The target was an IclR helix-turn-helix domain-containing protein, possibly a single domain of it. Its site comprised a largely nonpolar helical surface near the N-terminus and the end of a second helix, bordered by loops bearing acidic residues.

Target sequence: MSTETPDPLVRMAITPVLRAAAQRGACITYRDLASEAGIEAPHSIHRTTLALEAMMRDDHAAGRPLLAALAISKRGIPAPGFFQLLRELGRYDGPDEGAEAERHHARELDAALAHWGQPDA

Starting nanobody (VHH) sequence: EVQLVESGGRLVRTGGSLRLSCAASGSTFRINVIGWFRQAPGKEREVVALILLRTGSTWHADFVKGRFTISRDNAKNTVYLQMNSLKPEDTAVYYCAARLSGKPGTYWGQGTQVTVSS

Folding the sequences together gives this model.
Amino acid sequence: MSTETPDPLVRMAITPVLRAAAQRGACITYRDLASEAGIEAPHSIHRTTLALEAMMRDDHAAGRPLLAALAISKRGIPAPGFFQLLRELGRYDGPDEGAEAERHHARELDAALAHWGQPDA
Amino acid sequence: EVQLVESGGRLVRTGGSLRLSCAASGSTFRINVIGWFRQAPGKEREVVALILLRTGSTWHADFVKGRFTISRDNAKNTVYLQMNSLKPEDTAVYYCAARLSGKPGTYWGQGTQVTVSS
């Protein structure tokens, strides 16, 4: 497993974008997340993904719902890496796609929206 | 290129207030994100607050929430950190940092020392 650490400013820049999406009750695509967070080429999607993975580890370690569950592909479900990391964290033991993956993502997303959708004081 | 220069750091008493400035010069149109970091002696550098320049959206770390506010003045290419209700644990060198479109990595200022006395 890679221990690559995202740029600290990139890691934190996705937070206000995802929190705003949570407050709207909506998911955001990887492309739009990168754009709104100011993560530019080259390799903007890769760097966005590294930041999302770091966020997943932080939320999991803190016992919080995964804010990263709001980030999805254009097909409406997270990329395979999301499910791969969920398995590493012991949160999921199924495949990267299909009905089981979709059901599990829906549960993670519901928890994230309930928690992160609250107004930021 | 882009240069970032922090200013405003000084000695203040607990409970005091201070405003830090980050003046950006050069190819400032490329800046997408500006943030404030701090580094206390013996500790790792940590992000304090950031502002997304395209939208004006901000984020503040929990340890400064309600006390520090990041803001900007685009007319002067300056980003500010208003620091209220200062505590001794806020003592650190504060750095301005930016990411630029089309460039890898983070651009750093030289830092400004903030010291909060009890």
């Amino acid at each position: 497993m890679s221990t690559e650490t995202p740029d600290p400013l990139v890691r934190m820049a996705i937070t206000p974008v995802l929190r705003a999406a949570a407050q709207r009750g909506a998911c955001i695509t990887y492309r739009d997340l990168a754009s709104e967070a100011g993560i530019e080429a080259p390799h903007s999607i890769h760097r966005t993904t590294l930041a999302l993975e770091a966020m997943m580890r932080d939320d999991h370690a803190a016992g919080r719902p995964l804010l990263a569950a709001l980030a999805i592909s254009k097909r409406g479900i997270p990329a395979p890496g999301f499910f791969q990391l969920l398995r590493e964290l012991g949160r999921y033991d199924g495949p990267d796609e299909g009905a089981e993956a979709e059901r599990h993502h829906a549960r993670e997303l519901d928890a994230a929206l309930a928690h992160w959708g609250q107004p930021d004081a | 290129e882009v240069q970032l220069v922090e200013s405003g750091g000084r000695l203040v008493r607990t409970g005091g207030s201070l405003r830090l400035s980050c003046a950006a010069s050069g190819s400032t149109f490329r800046i997408n994100v500006i943030g404030w970091f701090r580094q206390a002696p013996g500790k790792e550098r940590e992000v304090v607050a950031l502002i997304l320049l395209r939208t004006g959206s901000t984020w503040h770390a929990d340890f400064v929430k309600g006390r520090f506010t990041i803001s900007r003045d685009n007319a002067k290419n300056t980003v500010y950190l208003q620091m209220n209700s200062l505590k001794p644990e806020d003592t650190a060198v504060y750095y301005c940092a930016a990411r630029l479109s089309g460039k890898p990595g983070t651009y750093w200022g030289q830092g400004t020392q903030v010291t909060v006395s009890s």

All structures and all effects of edits were computed, and none was measured. Residues were numbered sequentially along each chain, without an antibody numbering scheme.

At the start, binder Val33, Phe37, Val47, Leu50, Leu52 and Trp59 covered target Pro8, Leu9, Met12, Ala13, Thr15 and Pro16. Binder Arg99 and Thr106 engaged target Asp7, while binder Asn32 and Ser101 met target Glu40. Each design was made from, and compared with, the best so far, called the template.

With Leu50→Asp and Trp59→Ser in CDR2 and Gly102→Glu in CDR3, the binder was predicted to bind far worse. The leucine and tryptophan had covered target Leu9, Met12, Ala13, Thr15 and Pro16. No reliable pose emerged. A charge and a small polar group probably suited this surface poorly, though no edit was isolated.

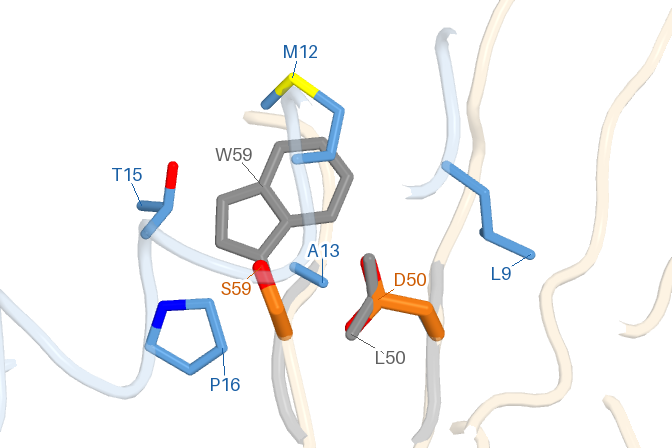
Leu50→Asp and Trp59→Ser overlaid on the template pose, with old side chains gray, new ones orange, and target Leu9, Met12, Ala13, Thr15 and Pro16 blue. The close-ups each come from a single predicted structure, whose polar contacts are dashed; the discussion ignores those that don't recur across predictions.

Arg99→Phe, Ser101→Thr and Gly102→Asn, all in CDR3, greatly impaired predicted binding. Arg99 had formed a salt bridge with target Asp7 and lain against Leu9 and Val10. Phenylalanine could not supply that charge, one possible reason the design lacked a dependable pose.

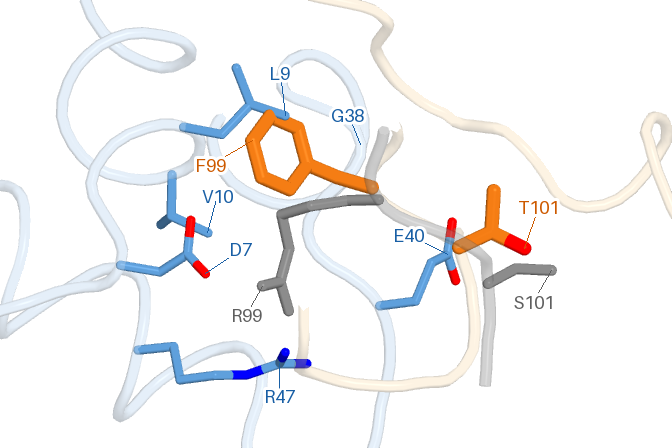
Arg99→Phe and Ser101→Thr overlaid on the template pose near target Asp7, Leu9, Val10 and Glu40.

After Arg30→Ser and Asn32→Arg in CDR1 and Thr106→Phe in CDR3, predicted affinity was far lower. Arg30 had made no steady contact, whereas Asn32 had hydrogen-bonded to target Glu40, and Thr106 to target Asp7. Phenylalanine lacked the hydroxyl for the latter bond, but the uncertain pose left the cause open.

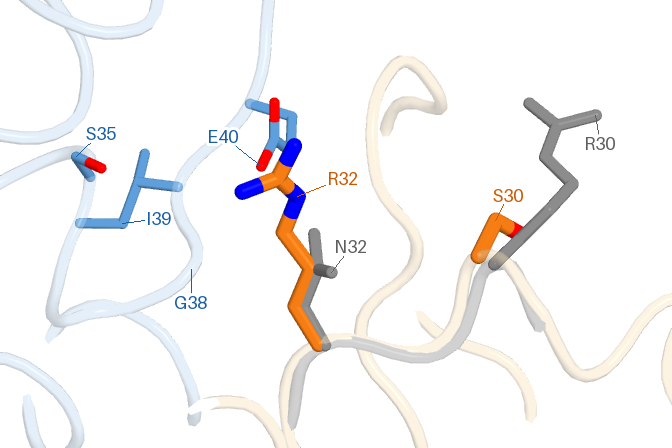
Asn32→Arg and Arg30→Ser overlaid on the template pose near target Gly38 and Glu40.

For Gly102→Lys alone, predicted binding moved downward. The glycine had grazed target Glu40, while the lysine found no steady partner and the pose shifted. In this template, the loop may have needed glycine's flexibility.

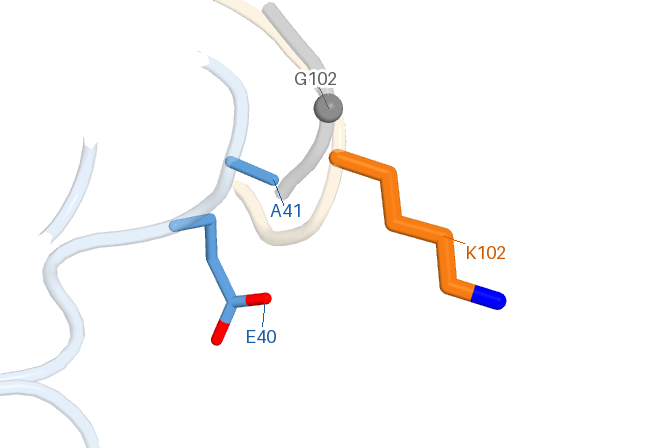
Gly102→Lys near target Glu40 and Ala41.

In the model, Asn32→Arg alone appeared to leave the binder better at binding, and this design became the template. Arginine stayed against target Gly38 but gave up the hydrogen bond to Glu40. Binder Val33 gained target Ala13 and Ala37, and binder Arg54 formed a salt bridge with target Glu36, suggesting that the benefit came from how the neighbouring residues settled.

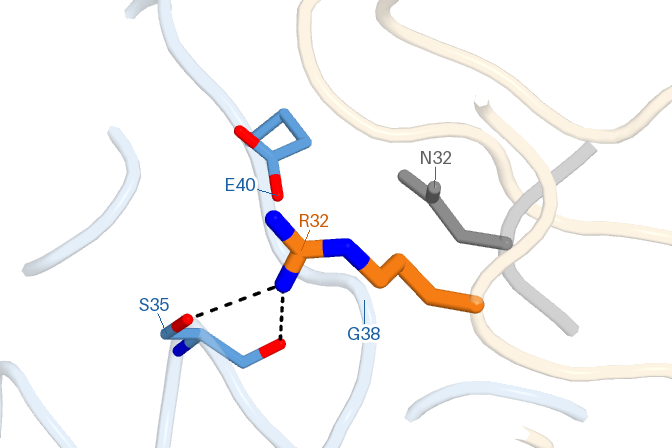
Asn32→Arg near target Ser35, Gly38 and Glu40.

With Ala98→Leu in CDR3, the binder was expected to bind far worse. Both side chains only brushed target Leu9. Binder Arg32 gained a salt bridge to target Glu40, but binder Val33, Leu52 and Arg54 lost target Ala37, Val17 and Glu36, respectively. The added bulk may have displaced the adjacent loops.

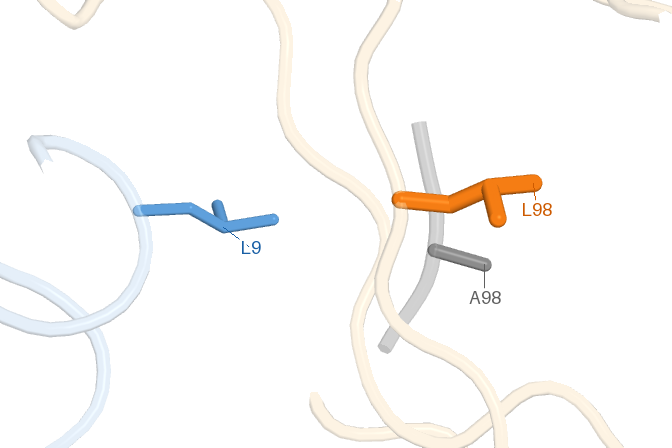
Ala98→Leu beside target Leu9.

Ser57→Leu in CDR2, together with Ser101→Arg and Thr106→Met, impaired modelled binding. Leu57 covered target Pro16, Val17 and Ala20, where serine had hardly reached Pro16, and Arg101 only skimmed target Glu40. Met106 lost the hydrogen bond to target Asp7, and binder Val33 left target Leu9, Ala13 and Ala37. These losses apparently outweighed the gains.

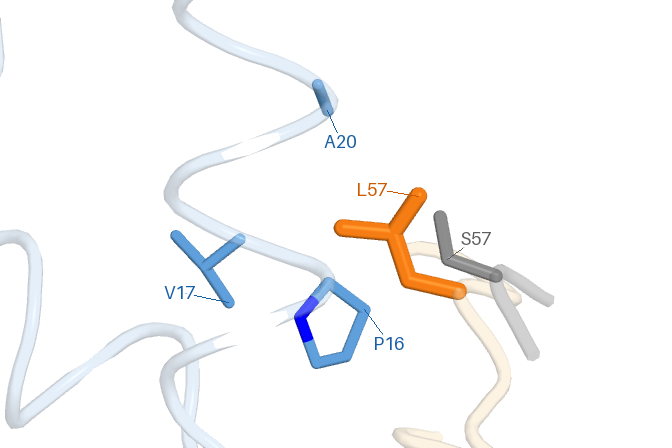
Ser57→Leu beside target Pro16, Val17 and Ala20.

After Arg30→Ser, Ser57→Leu and Thr106→Tyr, computed affinity was far lower. The binder could not be placed reliably. Of the replaced residues, only Thr106 had made a firm contact, with target Asp7, so a bulky ring there was a plausible but unproven cause.

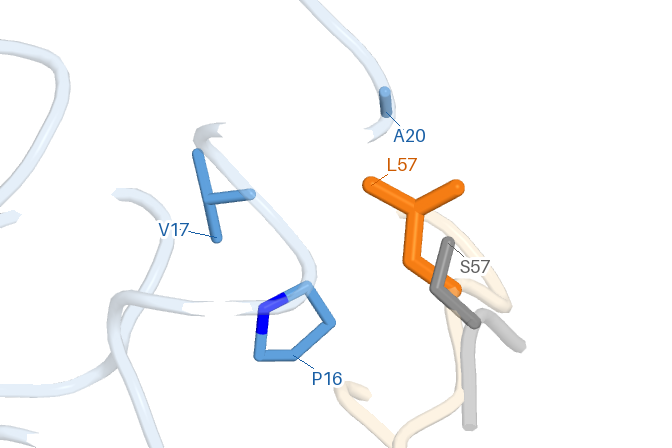
Ser57→Leu with target Pro16, Val17 and Ala20.

For Ser101→Arg alone, predicted binding showed no clear direction. Arginine rested against target Glu40 more fully than serine had, but formed no salt bridge, and binder Arg54 lost its bridge to target Glu36. The template kept serine.

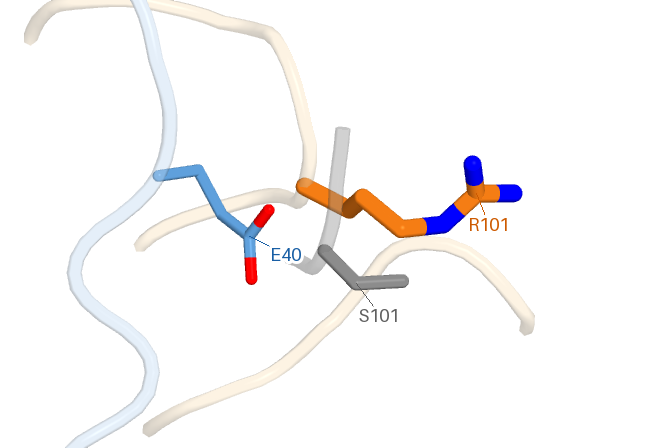
Ser101→Arg beside target Glu40.

As modelled, Ser57→Leu, Gly102→Lys and Thr106→Met left the binder far worse at binding. Leu57 again covered target Pro16, Val17 and Ala20, and Lys102 retained glycine's backbone hydrogen bond to target Glu40. However, Met106 lost target Asp7, binder Arg32 left target Gly38, and binder Val33 left target Leu9 and Ala13. Replacement of Thr106 was again a suspect.

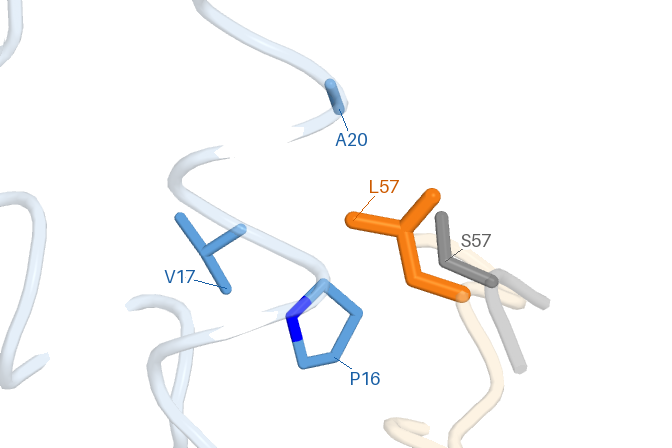
Ser57→Leu near target Pro16, Val17 and Ala20.

With Arg99→Ser in place, the binder was predicted to bind about the same, and the edit was not kept. Serine gave up the salt bridge to target Asp7, a hydrogen bond to the Gly38 backbone and most contact with Leu9 and Val10. Relief of repulsion from target Arg47, and a new salt bridge from binder Arg32 to target Glu40, may have compensated.

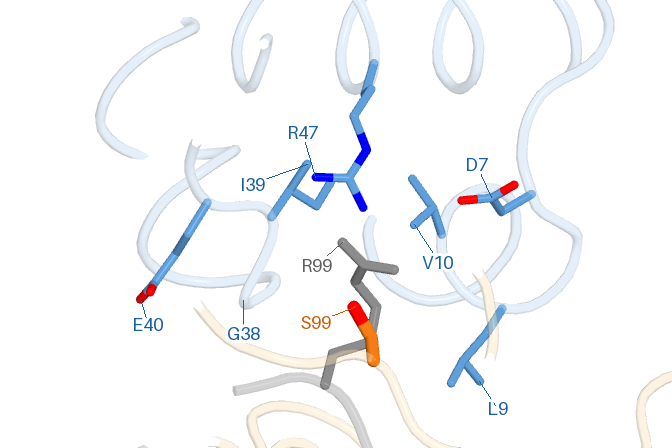
Arg99→Ser among target Asp7, Leu9, Val10, Gly38, Glu40 and Arg47.

Ser57→Asn made little difference to predicted binding, and the template stood. Asparagine only grazed target Pro16 and Ala20, so swapping one small polar group for another seemingly offered this nonpolar patch little.

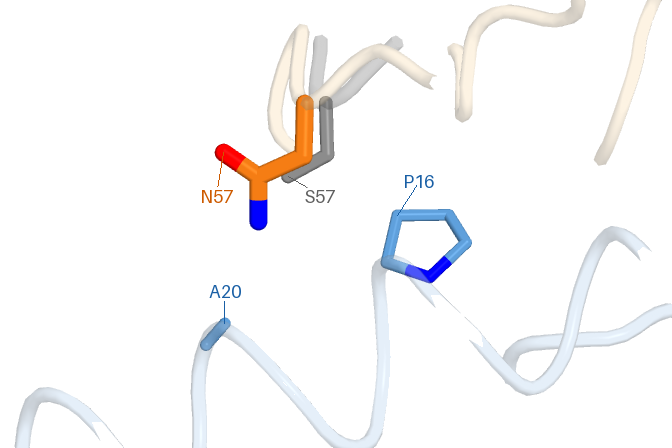
Ser57→Asn near target Pro16 and Ala20.

After Arg32→Tyr, Ala97→Ile and Arg99→Glu, expected affinity was far lower. No trustworthy pose remained. Arg32 had rested on target Gly38, and Ala97, in CDR3, had just reached target Leu9. Glutamate at 99 could have repelled target Asp7, but the other two edits might also have been responsible.

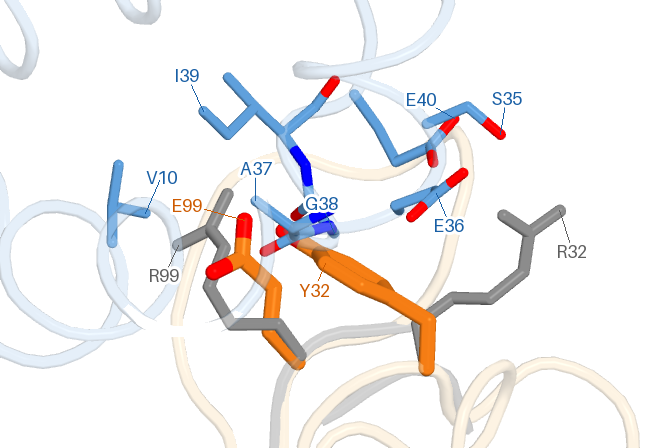
Arg99→Glu and Arg32→Tyr overlaid on the template pose near target Val10, Gly38 and Glu40.

For Ala98→Pro, predicted binding moved sharply downward. The binder had no reliable pose, which alanine's marginal contact with target Leu9 did not explain. Proline may have distorted the backbone at the base of CDR3. Taken with the leucine result, this suggested a structural role for alanine.

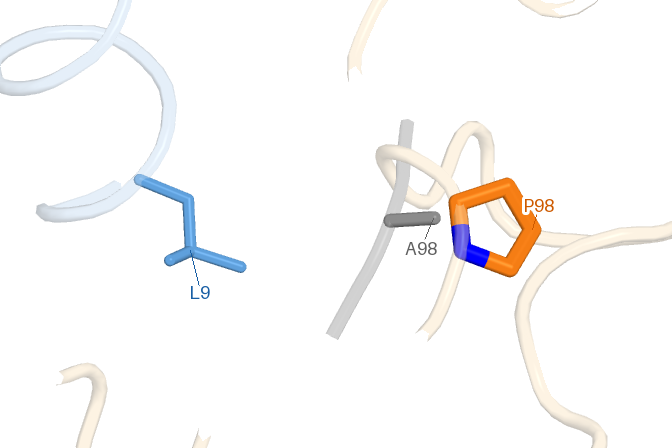
Ala98→Pro beside target Leu9.

In the model, Leu53→Ile in CDR2, Ser57→Leu and Gly102→Lys appeared to leave the binder better at binding, and all three entered the template. Position 53 made no steady contact before or after. Leu57 lay on target Pro16 and Val17, and Lys102 exchanged the backbone hydrogen bond to target Glu40 for one with the Ala41 backbone. Binder Leu52 took over target Ala13 and Ala37 as binder Val33 withdrew, and binder Arg32 bridged to target Glu40. No single edit could be credited, although Leu57 and Lys102 had fared far worse with Met106 as their companion.

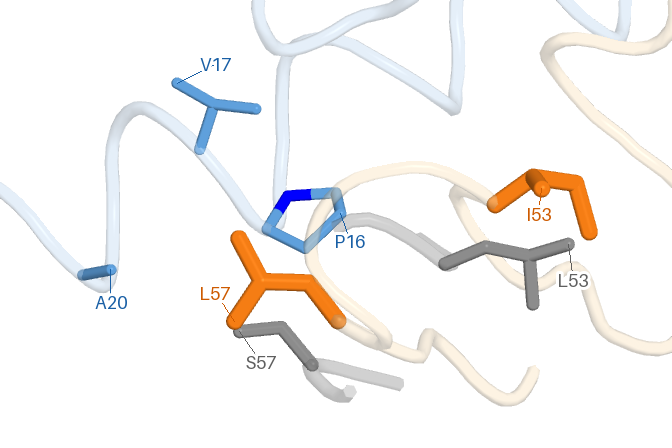
Ser57→Leu and Leu53→Ile with target Pro16, Val17 and Ala20.

With Ser101→Arg in this new template, the binder was again predicted to bind about the same. Both residues lay against target Glu40, and the added charge produced no salt bridge. Serine stayed.

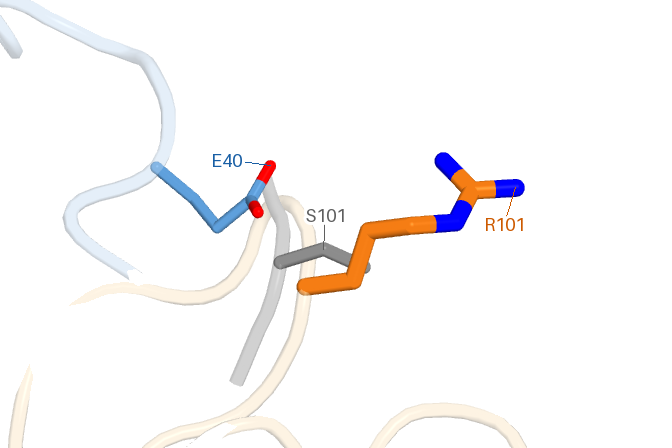
Ser101→Arg near target Glu40.

Leu52→Met in CDR2 severely impaired computed binding. Methionine kept target Ala13 and Ala37 and added Pro16, but binder Arg32 lost its salt bridge to target Glu40. The longer, flexible chain may have fitted less well between the two helices.

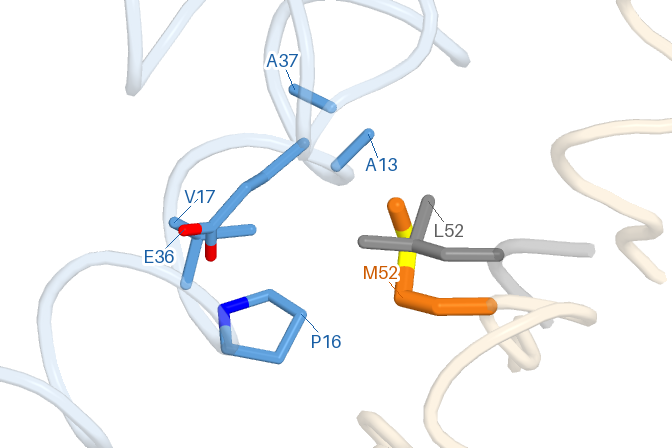
Leu52→Met among target Ala13, Pro16 and Ala37.

After Leu52→Val, predicted affinity was lower. Valine also kept target Ala13 and Ala37, while binder Val33 and Thr55 gained target Leu9 and Glu36, respectively. The contacts did not explain the decline, but both substitutions pointed to a preference for leucine's size and shape.

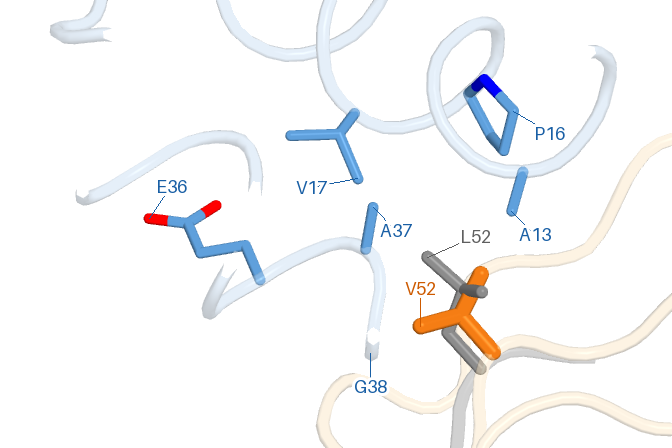
Leu52→Val among target Ala13, Glu36 and Ala37.

For Ser101→Asp, predicted binding moved upward, and the edit was kept. Aspartate made less contact with target Glu40 than serine had, and Glu40 switched its salt bridge from binder Arg32 to binder Arg99. An acid beside an acid would ordinarily be unfavorable, so the benefit was probably indirect, through these rearranged charge pairs.

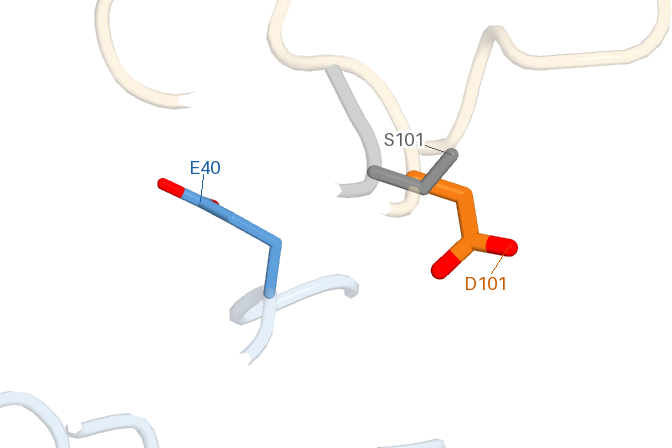
Ser101→Asp beside target Glu40.

This last design was the best overall, carrying Asn32→Arg, Leu53→Ile, Ser57→Leu, Ser101→Asp and Gly102→Lys. It was predicted to bind far better than the start, with a confidently modelled interface.

Final sequence: EVQLVESGGRLVRTGGSLRLSCAASGSTFRIRVIGWFRQAPGKEREVVALILIRTGLTWHADFVKGRFTISRDNAKNTVYLQMNSLKPEDTAVYYCAARLDKKPGTYWGQGTQVTVSS

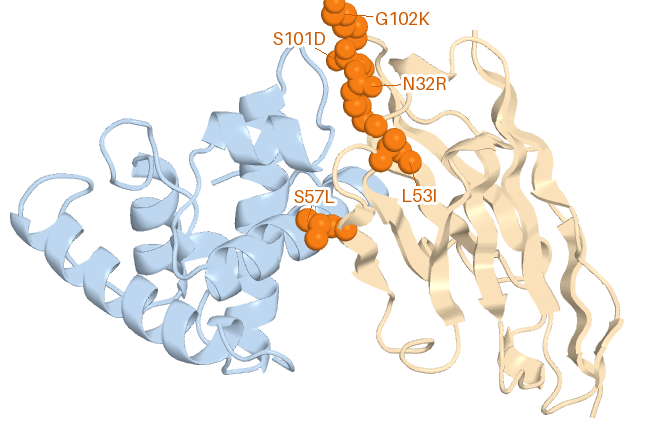
The final complex, with the target pale blue, the binder pale orange and side chains differing from the start as orange spheres.

The predictions favored broad nonpolar coverage of the target's helices: binder Phe37 on target Pro8 and Leu9, binder Leu50 on target Leu9, Met12 and Ala13, and binder Trp59 on target Met12, Thr15 and Pro16. Leucine was preferred at binder position 52, against target Ala13 and Ala37. Binder Leu57 extended the coverage over target Pro16, Val17 and Ala20, though it was never tested alone.

At the polar edge, they favored binder Arg32 against target Gly38, aspartate at binder position 101, and the small hydroxyl-bearing Thr106 facing target Asp7. Binder Arg99 paired with target Asp7 and Glu40, although serine had been tolerated there in an earlier template. The predictions argued against leucine or proline at binder position 98 and methionine or valine at 52, and lysine at 102 depended on its context. On the weaker evidence of combined edits, they also discouraged polar replacements at 50 and 59, an acid at 99, and larger side chains at 106.